# A nanobody against plasmid stabilization protein

Target, plasmid stabilization protein from Pseudomonadota: MRHFFSAEALSDLQRLHDFIAQENPAAASHVARELLDGISGLRRFPRMGKRVVIAPEQQAPDEIRDWLTGNYIVRYLILDDRIIILRIWHGKEDRG

Starting nanobody, numbered sequentially along the chain: EVQLVESGGGLVQPGGSLRLSCVGSGRISNIFFVGWYRQAPGQEPEFLARIFIFGNTYYADSVKGRFTISRDLAKSTVYLQMDYLKPEDTAVYYCNALLIDDGGEAWGQGTQVTVSS

Backbone model:
């Protein structure tokens, strides 16, 4: 099983890097590395993330999951032969 | 696999300029960013500049206004333009890349820059 990033997910990762770099430039690439390494691990246990809740009493398809790691949320789509990374947020961000 | 090769280093007088090149080969579509670091003897490596997959750049404060990172996608090459060079800029300069698929890094072997009268 392989994984791929949407253009939006790559843009999210860059935004998150830039935010960290404002406070600690040396830490910014470390966080990006840890996120990318952790995301690569989703291939081994694709369903370890939680189902996404779109609204009260409304959930996304079971194939769309959120994986929480530290202060970050990774939203991804599970397909038969691959995972697509859809979005990445900091837990205190407005996802909407 | 990504391989990086630096070039363009050399001896330059204070106040002079150099342009370093970092040529990538292999699975270069797997690169999230390319960055430049330098290391003088007996010192820790120092981050200088970074250019991301979408073209955005970031600079260390120590080199803002003097160094410019850029790229030529057709040549798979990232450049570091260094202006107003000072003896304190003497170091081995390295490029590196952060890889999308696993957060791994690729490093070049380095190119020597010497700023001396």
């Amino acid at each position: 099983m392989r994984h791929f990033f949407s253009a939006e997910a790559l843009s999210d990762l860059q935004r998150l890097h830039d935010f960290i770099a404002q406070e600690n430039p040396a830490a910014a690439s470390h966080v990006a590395r840890e996120l990318l390494d952790g995301i690569s691990g989703l291939r081994r246990f694709p369903r370890m993330g939680k189902r996404v809740v779109i609204a009260p009493e409304q959930q996304a398809p079971d194939e769309i999951r959120d994986w929480l790691t530290g202060n970050y949320i990774v939203r991804y789509l599970i397909l038969d032969d691959r995972i697509i990374i859809l979005r990445i947020w900091h837990g205190k961000e407005d996802r909407g | 696999e990504v391989q990086l090769v630096e070039s363009g280093g050399g001896l330059v007088q204070p106040g002079g300029s150099l342009r370093l090149s970092c040529v990538g080969s292999g699975r270069i579509s797997n690169i999230f960013f390319v960055g430049w670091y330098r290391q003088a003897p007996g010192q820790e490596p120092e981050f200088l500049a970074r250019i991301f997959i979408f073209g955005n750049t970031y600079y260390a404060d120590s080199v803002k206004g003097r160094f410019t990172i850029s790229r030529d996608l057709a040549k798979s090459t990232v450049y570091l333009q260094m202006d107003y060079l000072k003896p304190e800029d003497t170091a081995v300069y390295y490029c590196n890349a952060l890889l999308i698929d696993d957060g791994g890094e690729a490093w070049g072997q380095g190119t020597q820059v010497t700023v001396s009268s």

All structures and outcomes here are computed rather than measured, with each swap's effect inferred from a model of the complex.

## Trial 1: F52T/G103N

Predicted affinity for the target after F52T/G103N is reduced. In the starting design, which is the current lead, the binder's Phe52 in CDR2 packs against target Gln14 and His17, while Gly103 in CDR3 grazes target Arg33, Leu36 and Asp37. The swaps shrink the first position and add a polar side chain to the second. The variant cannot be placed reliably on the target, and either swap could be responsible.

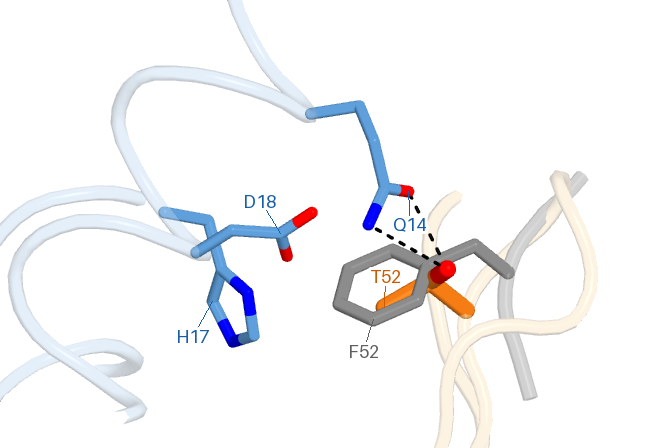
F52T beside target Gln14, His17 and Asp18, with the old side chain in gray, the new one in orange and target residues in blue. In every panel, a dashed line is a polar contact in that particular model; the discussion ignores those that don't recur across predictions.

## Trial 2: F32R/G103D

The predicted effect of F32R/G103D on binding is strongly unfavorable. The binder's Phe32 in CDR1 lies against target Leu10, Leu13 and Gln14, a largely nonpolar patch that would poorly accommodate arginine's charge. Aspartate at binder position 103 could also bring a negative charge near target Asp37. Both are plausible liabilities, but no dependable complex emerges and their effects cannot be separated.

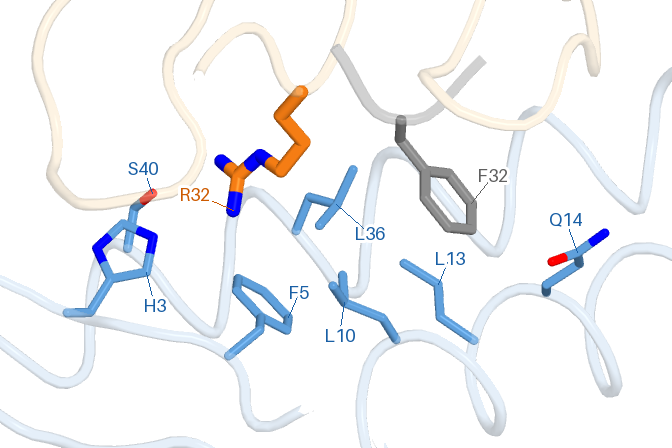
F32R and nearby target residues, including Phe5, Leu10, Leu13 and Gln14.

## Trial 3: F52H/D102K

According to the structural model, F52H/D102K greatly decreases binding to the target. Histidine puts a smaller, more polar ring where binder Phe52 meets target Gln14 and His17. Lysine reverses the charge of CDR3's Asp102, which only brushes target Leu36, Asp37 and Ser40. A positive charge near Asp37 might seem attractive, yet this pair leaves the binding mode uncertain, with neither swap isolated as the cause.

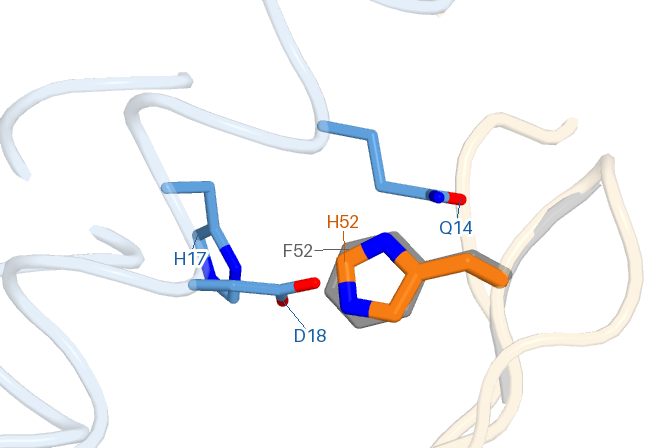
F52H beside target Gln14, His17 and Asp18.

## Trial 4: F33N

With F33N, the nanobody likely ranks far below the current lead as a binder. Its Phe33 in CDR1 makes only glancing contact with target Ser29, so the direct contacts do not explain why the model loses a well-defined complex. The ring may support neighboring binder loops in a way that a small polar amide cannot.

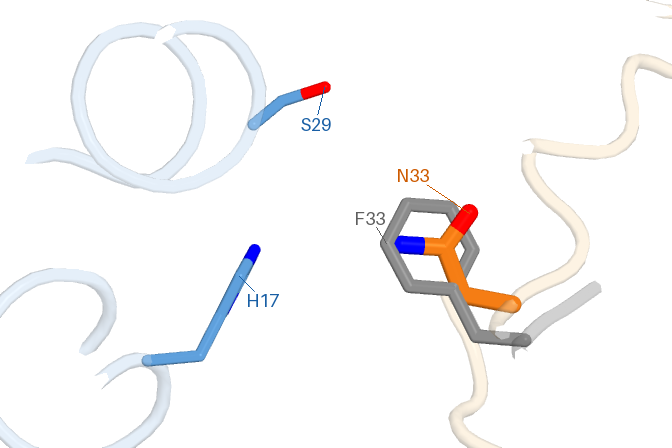
F33N with target His17 and Ser29.

## Trial 5: L98S

If L98S goes ahead, the current lead is expected to remain by far the better binder. Leu98 in the binder's CDR3 packs against target Ala32, Arg33 and Leu36. Leucine suits this helical surface, where even arginine offers a nonpolar stem. Serine is short and polar, and the variant finds no reliable placement, probably because that hydrophobic packing is gone.

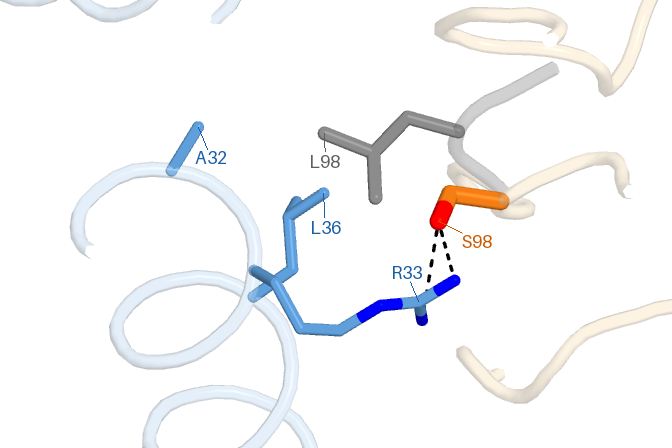
L98S with target Ala32, Arg33 and Leu36.

## Trial 6: F33N/F52W

Predicted affinity after F33N/F52W is sharply reduced. The binder again loses the ring near target Ser29, and now carries a larger one at the position facing target Gln14 and His17. The modelled complex is unreliable. F33N does this alone, so the trial shows only that tryptophan fails to rescue it.

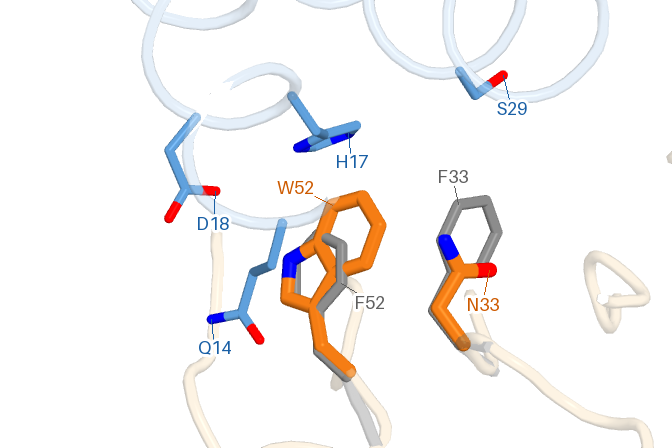
F33N/F52W laid onto the earlier design's pose, with target Gln14, His17, Asp18 and Ser29.

## Trial 7: L99V

The computed effect of L99V on binding is strongly unfavorable. The binder's Leu99 in CDR3 has only marginal contact with target Leu36, too little to explain why the variant has no convincing placement. Valine is still hydrophobic, but it is shorter and branches closer to the backbone. It may disturb the loop that presents binder Leu98 and Ile100 to the target.

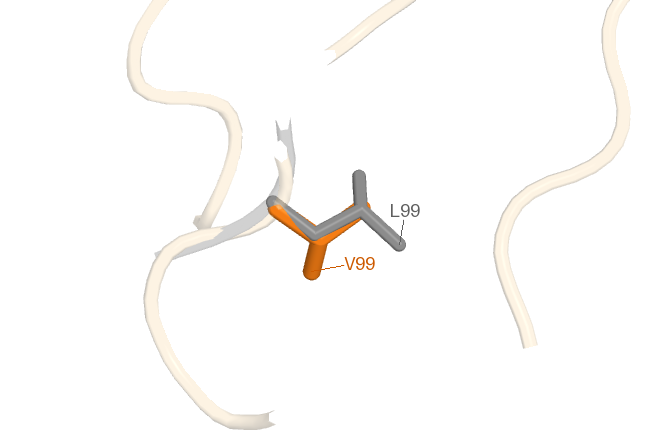
L99V, with no target residue close enough to be drawn.

## Trial 8: G103R

The structural model predicts that G103R greatly decreases binding to the target. Binder Gly103 sits at the edge of contact with target Arg33, Leu36 and Asp37. Arginine could in principle pair with Asp37, but no trustworthy complex forms. Every variant that replaces this glycine has fared worse, although only this one isolates the position. The loop may need glycine's backbone freedom or have little room for a side chain.

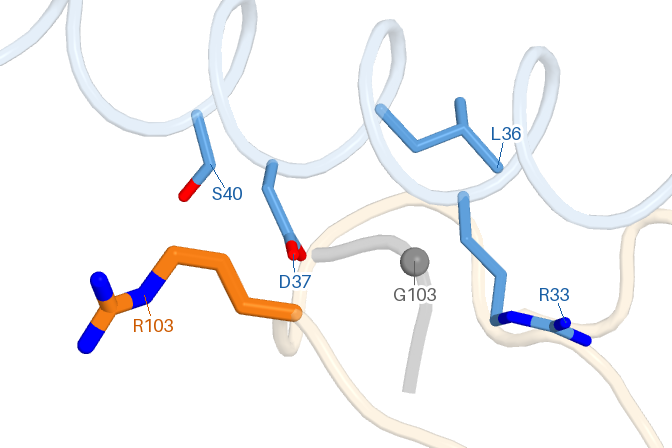
G103R with target Arg33, Leu36, Asp37 and Ser40.

## Trial 9: F33L

With F33L, the nanobody likely binds far more weakly than the current lead. Leucine preserves the hydrophobic character of binder Phe33, near target Ser29, yet the placement is unresolved, as it is with asparagine. Together the two swaps suggest that the ring's size or flat shape matters, and that hydrophobicity alone is not enough.

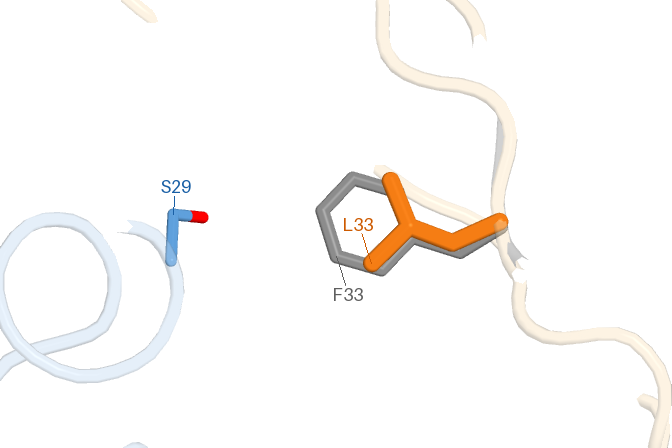
F33L with target Ser29.

## Trial 10: F52Y

If F52Y goes ahead, the current lead is expected to be roughly matched as a binder. The binder's Tyr52 retains the packing against target Gln14 and His17, reaches Asp18 and adds a hydrogen bond to His17. Elsewhere, binder Phe33 gains contact with target His17, while binder Tyr58 loses target Pro25. The new hydrogen bond brings no net gain, perhaps because polar groups must shed water to pair. The swap is not kept.

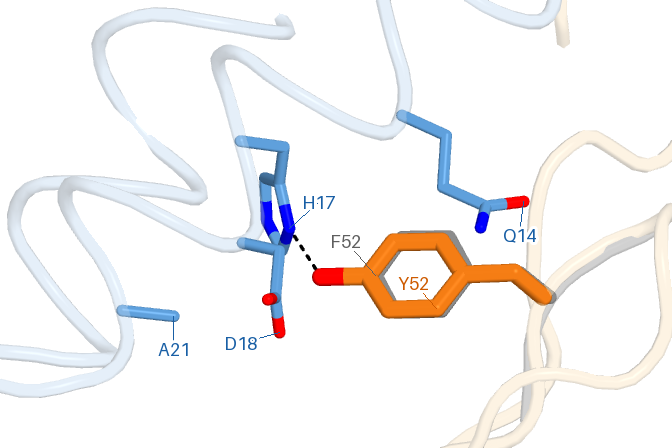
F52Y with target Gln14, His17, Asp18 and Ala21.

## Trial 11: Y58F/G104L

Predicted affinity after Y58F/G104L is essentially unchanged. The binder's Tyr58 in CDR2 hydrogen-bonds to the backbone of target Ala21 and packs against Ala21 and Pro25. Phenylalanine keeps only the packing on Ala21. Binder position 104 in CDR3 has no consistent target contact as either glycine or leucine. The hydrogen bond appears dispensable, though the swaps could offset each other. The starting design remains the current lead.

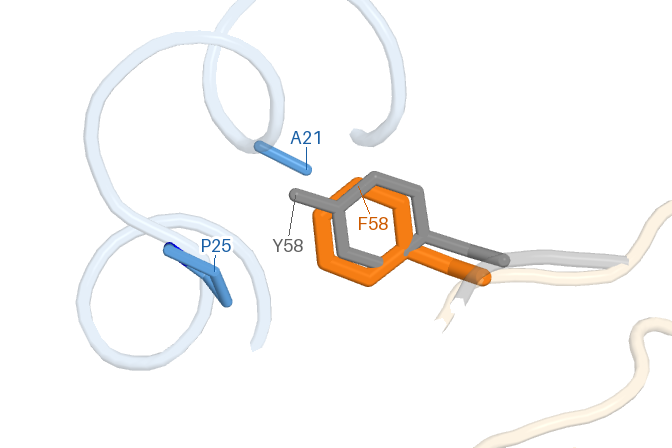
Y58F with target Ala21 and Pro25.

## Trial 12: F52W

The predicted effect of F52W alone is strongly unfavorable. Even with binder Phe33 intact, the model cannot settle on a complex. Phenylalanine and tyrosine both fit against target Gln14 and His17, so tryptophan's broader double ring probably exceeds the room available there.

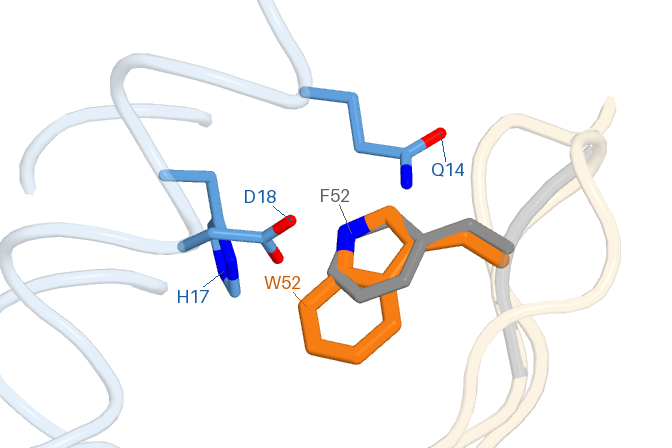
F52W beside target Gln14, His17 and Asp18.

## Trial 13: L99N/E105Y

According to the structural model, L99N/E105Y greatly decreases binding. The binder's Glu105 in CDR3 packs against target Arg33 and forms a salt bridge with it, which tyrosine cannot do. Asparagine makes binder position 99, at the fringe of target Leu36, polar. No dependable placement results. Since position 99 is already sensitive to valine, the loss cannot simply be assigned to the salt bridge.

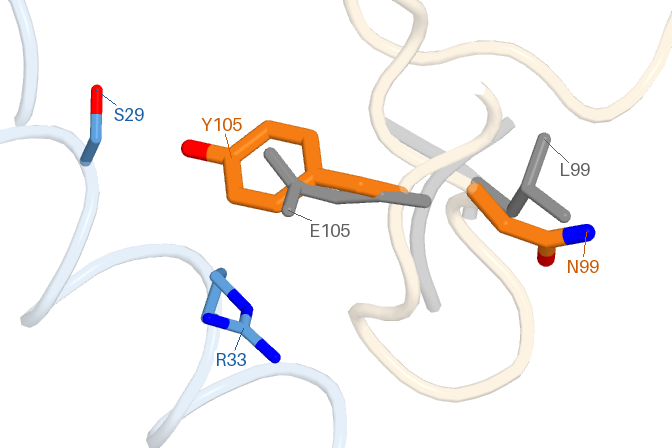
L99N/E105Y with target Ser29 and Arg33.

## Trial 14: F54L/I100L

With F54L/I100L, the nanobody likely ranks above the current lead as a binder. Its Leu54 in CDR2 packs against target Leu10 and Ser11, just as phenylalanine did. Leu100 in CDR3 keeps isoleucine's contact with target Phe5 and also reaches Leu10, while binder Tyr58 loses contact with target Pro25.

Both new side chains now meet target Leu10, which suggests a better hydrophobic fit around it, though neither swap can be credited alone. Both are carried forward in the new lead.

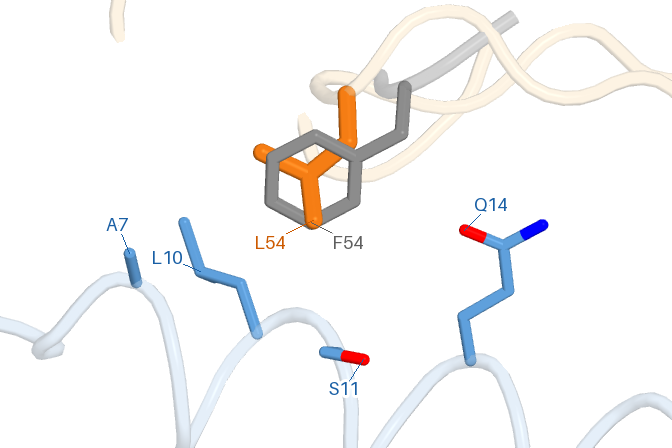
F54L with target Ala7, Leu10, Ser11 and Gln14.

## Trial 15: N56S/Y58F

If N56S/Y58F goes ahead, the current lead is expected to be outperformed as a binder. In CDR2, the binder's Asn56 packs against target Gln14, whereas the shorter Ser56 hydrogen-bonds to it. Binder Phe58 gives up tyrosine's hydrogen bond to the backbone of target Ala21 but still packs on that residue. The pair thus trades one polar contact for another, and the contacts alone do not show which swap helps. Both join the current lead.

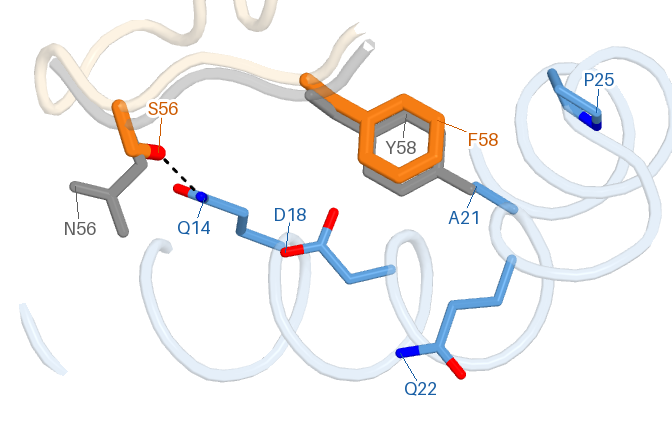
N56S/Y58F with target Gln14, Asp18, Ala21, Gln22 and Pro25.

## Trial 16: S56N

Predicted affinity after S56N is about the same. Restoring the binder's asparagine replaces the hydrogen bond to target Gln14 with packing, so that bond seems to add little. This points toward Y58F as the more useful half of the previous pair. Its benefit may depend on context, since it gave no gain alongside G104L in the starting design. The current lead keeps Ser56.

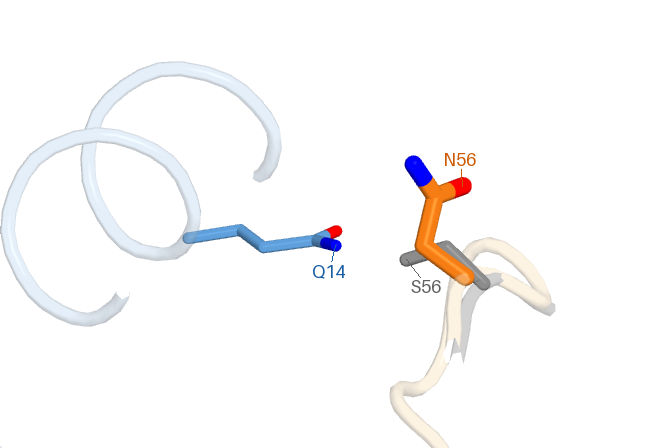
S56N with target Gln14.

## Trial 17: E105Q

The computed effect of E105Q on binding is essentially nil. The binder's Gln105 still packs against target Arg33 but, being neutral, forms no salt bridge. Binder Arg27 in CDR1 also returns to the vicinity of the like-charged target Arg2. A side chain of similar shape appears sufficient at position 105, so the charge pair probably contributes little. Glu105 stays in the current lead.

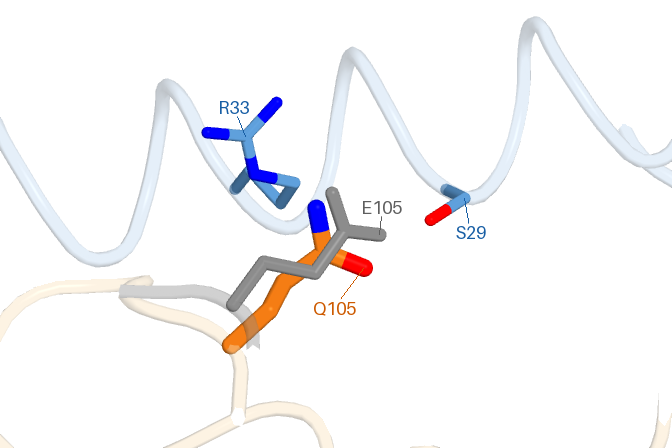
E105Q with target Ser29 and Arg33.

## Trial 18: F52V

According to the structural model, F52V greatly increases binding to the target. The binder's Val52 keeps contact with target Gln14 but leaves His17, against which binder Phe32 and Phe33 now pack. Several contacts lapse: binder Leu54 with target Leu10, the hydrogen bond from binder Ser56 to target Gln14, and the packing of binder Glu105 on target Arg33. Binder Arg27 lies near target Arg2.

A compact hydrophobic residue may let the CDR1 rings settle around His17. Similarly sized threonine fared worse, but it is polar and was tested with G103N on the starting design. F52V is carried forward.

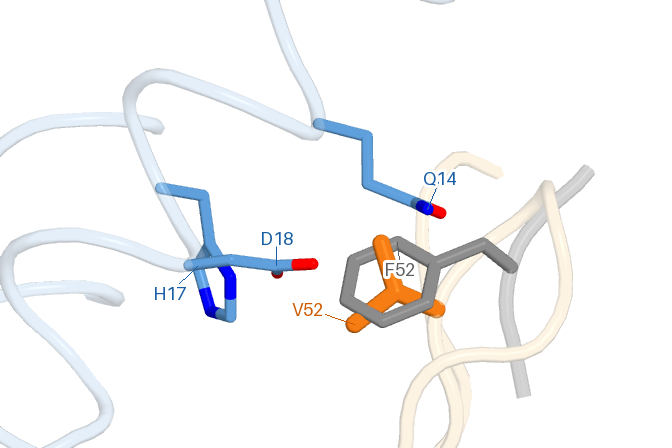
F52V beside target Gln14, His17 and Asp18.

## What the target wants from a binder

The best design carries F52V/F54L/N56S/Y58F/I100L. It has a confidently modelled interface and is predicted to bind far better than the start.

Final sequence: EVQLVESGGGLVQPGGSLRLSCVGSGRISNIFFVGWYRQAPGQEPEFLARIVILGSTFYADSVKGRFTISRDLAKSTVYLQMDYLKPEDTAVYYCNALLLDDGGEAWGQGTQVTVSS

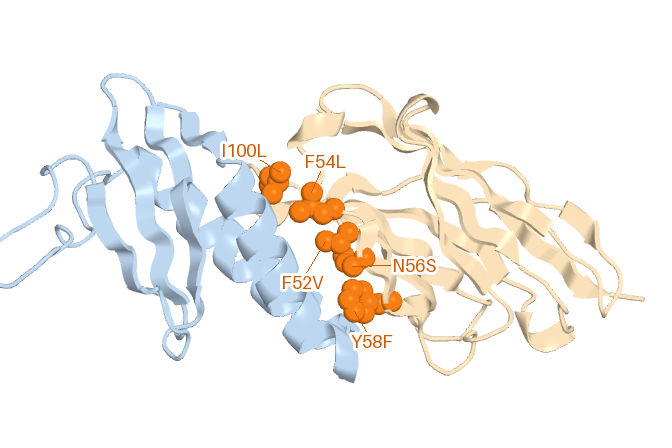
The whole final complex, with the target in pale blue, the binder in pale orange and side chains that differ from the start as orange spheres.

The predictions favor well-fitted hydrophobic side chains along the target's helical face. In the final model, binder Phe32, Phe33 and Phe58 surround target His17, with Phe32 also covering Leu13 and Gln14, and Phe58 reaching Asp18, Ala21 and Gln22. Small, nonpolar Val52 and Leu54 meet target Gln14. The binder's Ile53 and Leu100 cover target Leu10, Leu100 also meets Phe5, and Leu98 lies against Ala32, Arg33 and Leu36.

Polar contacts accompany this packing. Binder Arg50, never varied, hydrogen-bonds to target His17 and the backbone of Pro25, a residue that framework Phe47 packs against. Binder Ser56 now bonds to target Asp18, and the backbones of binder Leu54 and Asp101 bond to target Gln14 and Arg43, respectively. Binder positions 56 and 105 tolerate conservative polar swaps, so their side-chain bonds appear secondary.

The predictions disfavor tryptophan at binder position 52, a small polar residue at 98 and, less certainly, a charge at 32. They also favor preserving the binder's Phe33, Leu99 and Gly103: each has only slight target contact in the starting design, yet a single swap at any of them sharply lowers predicted binding.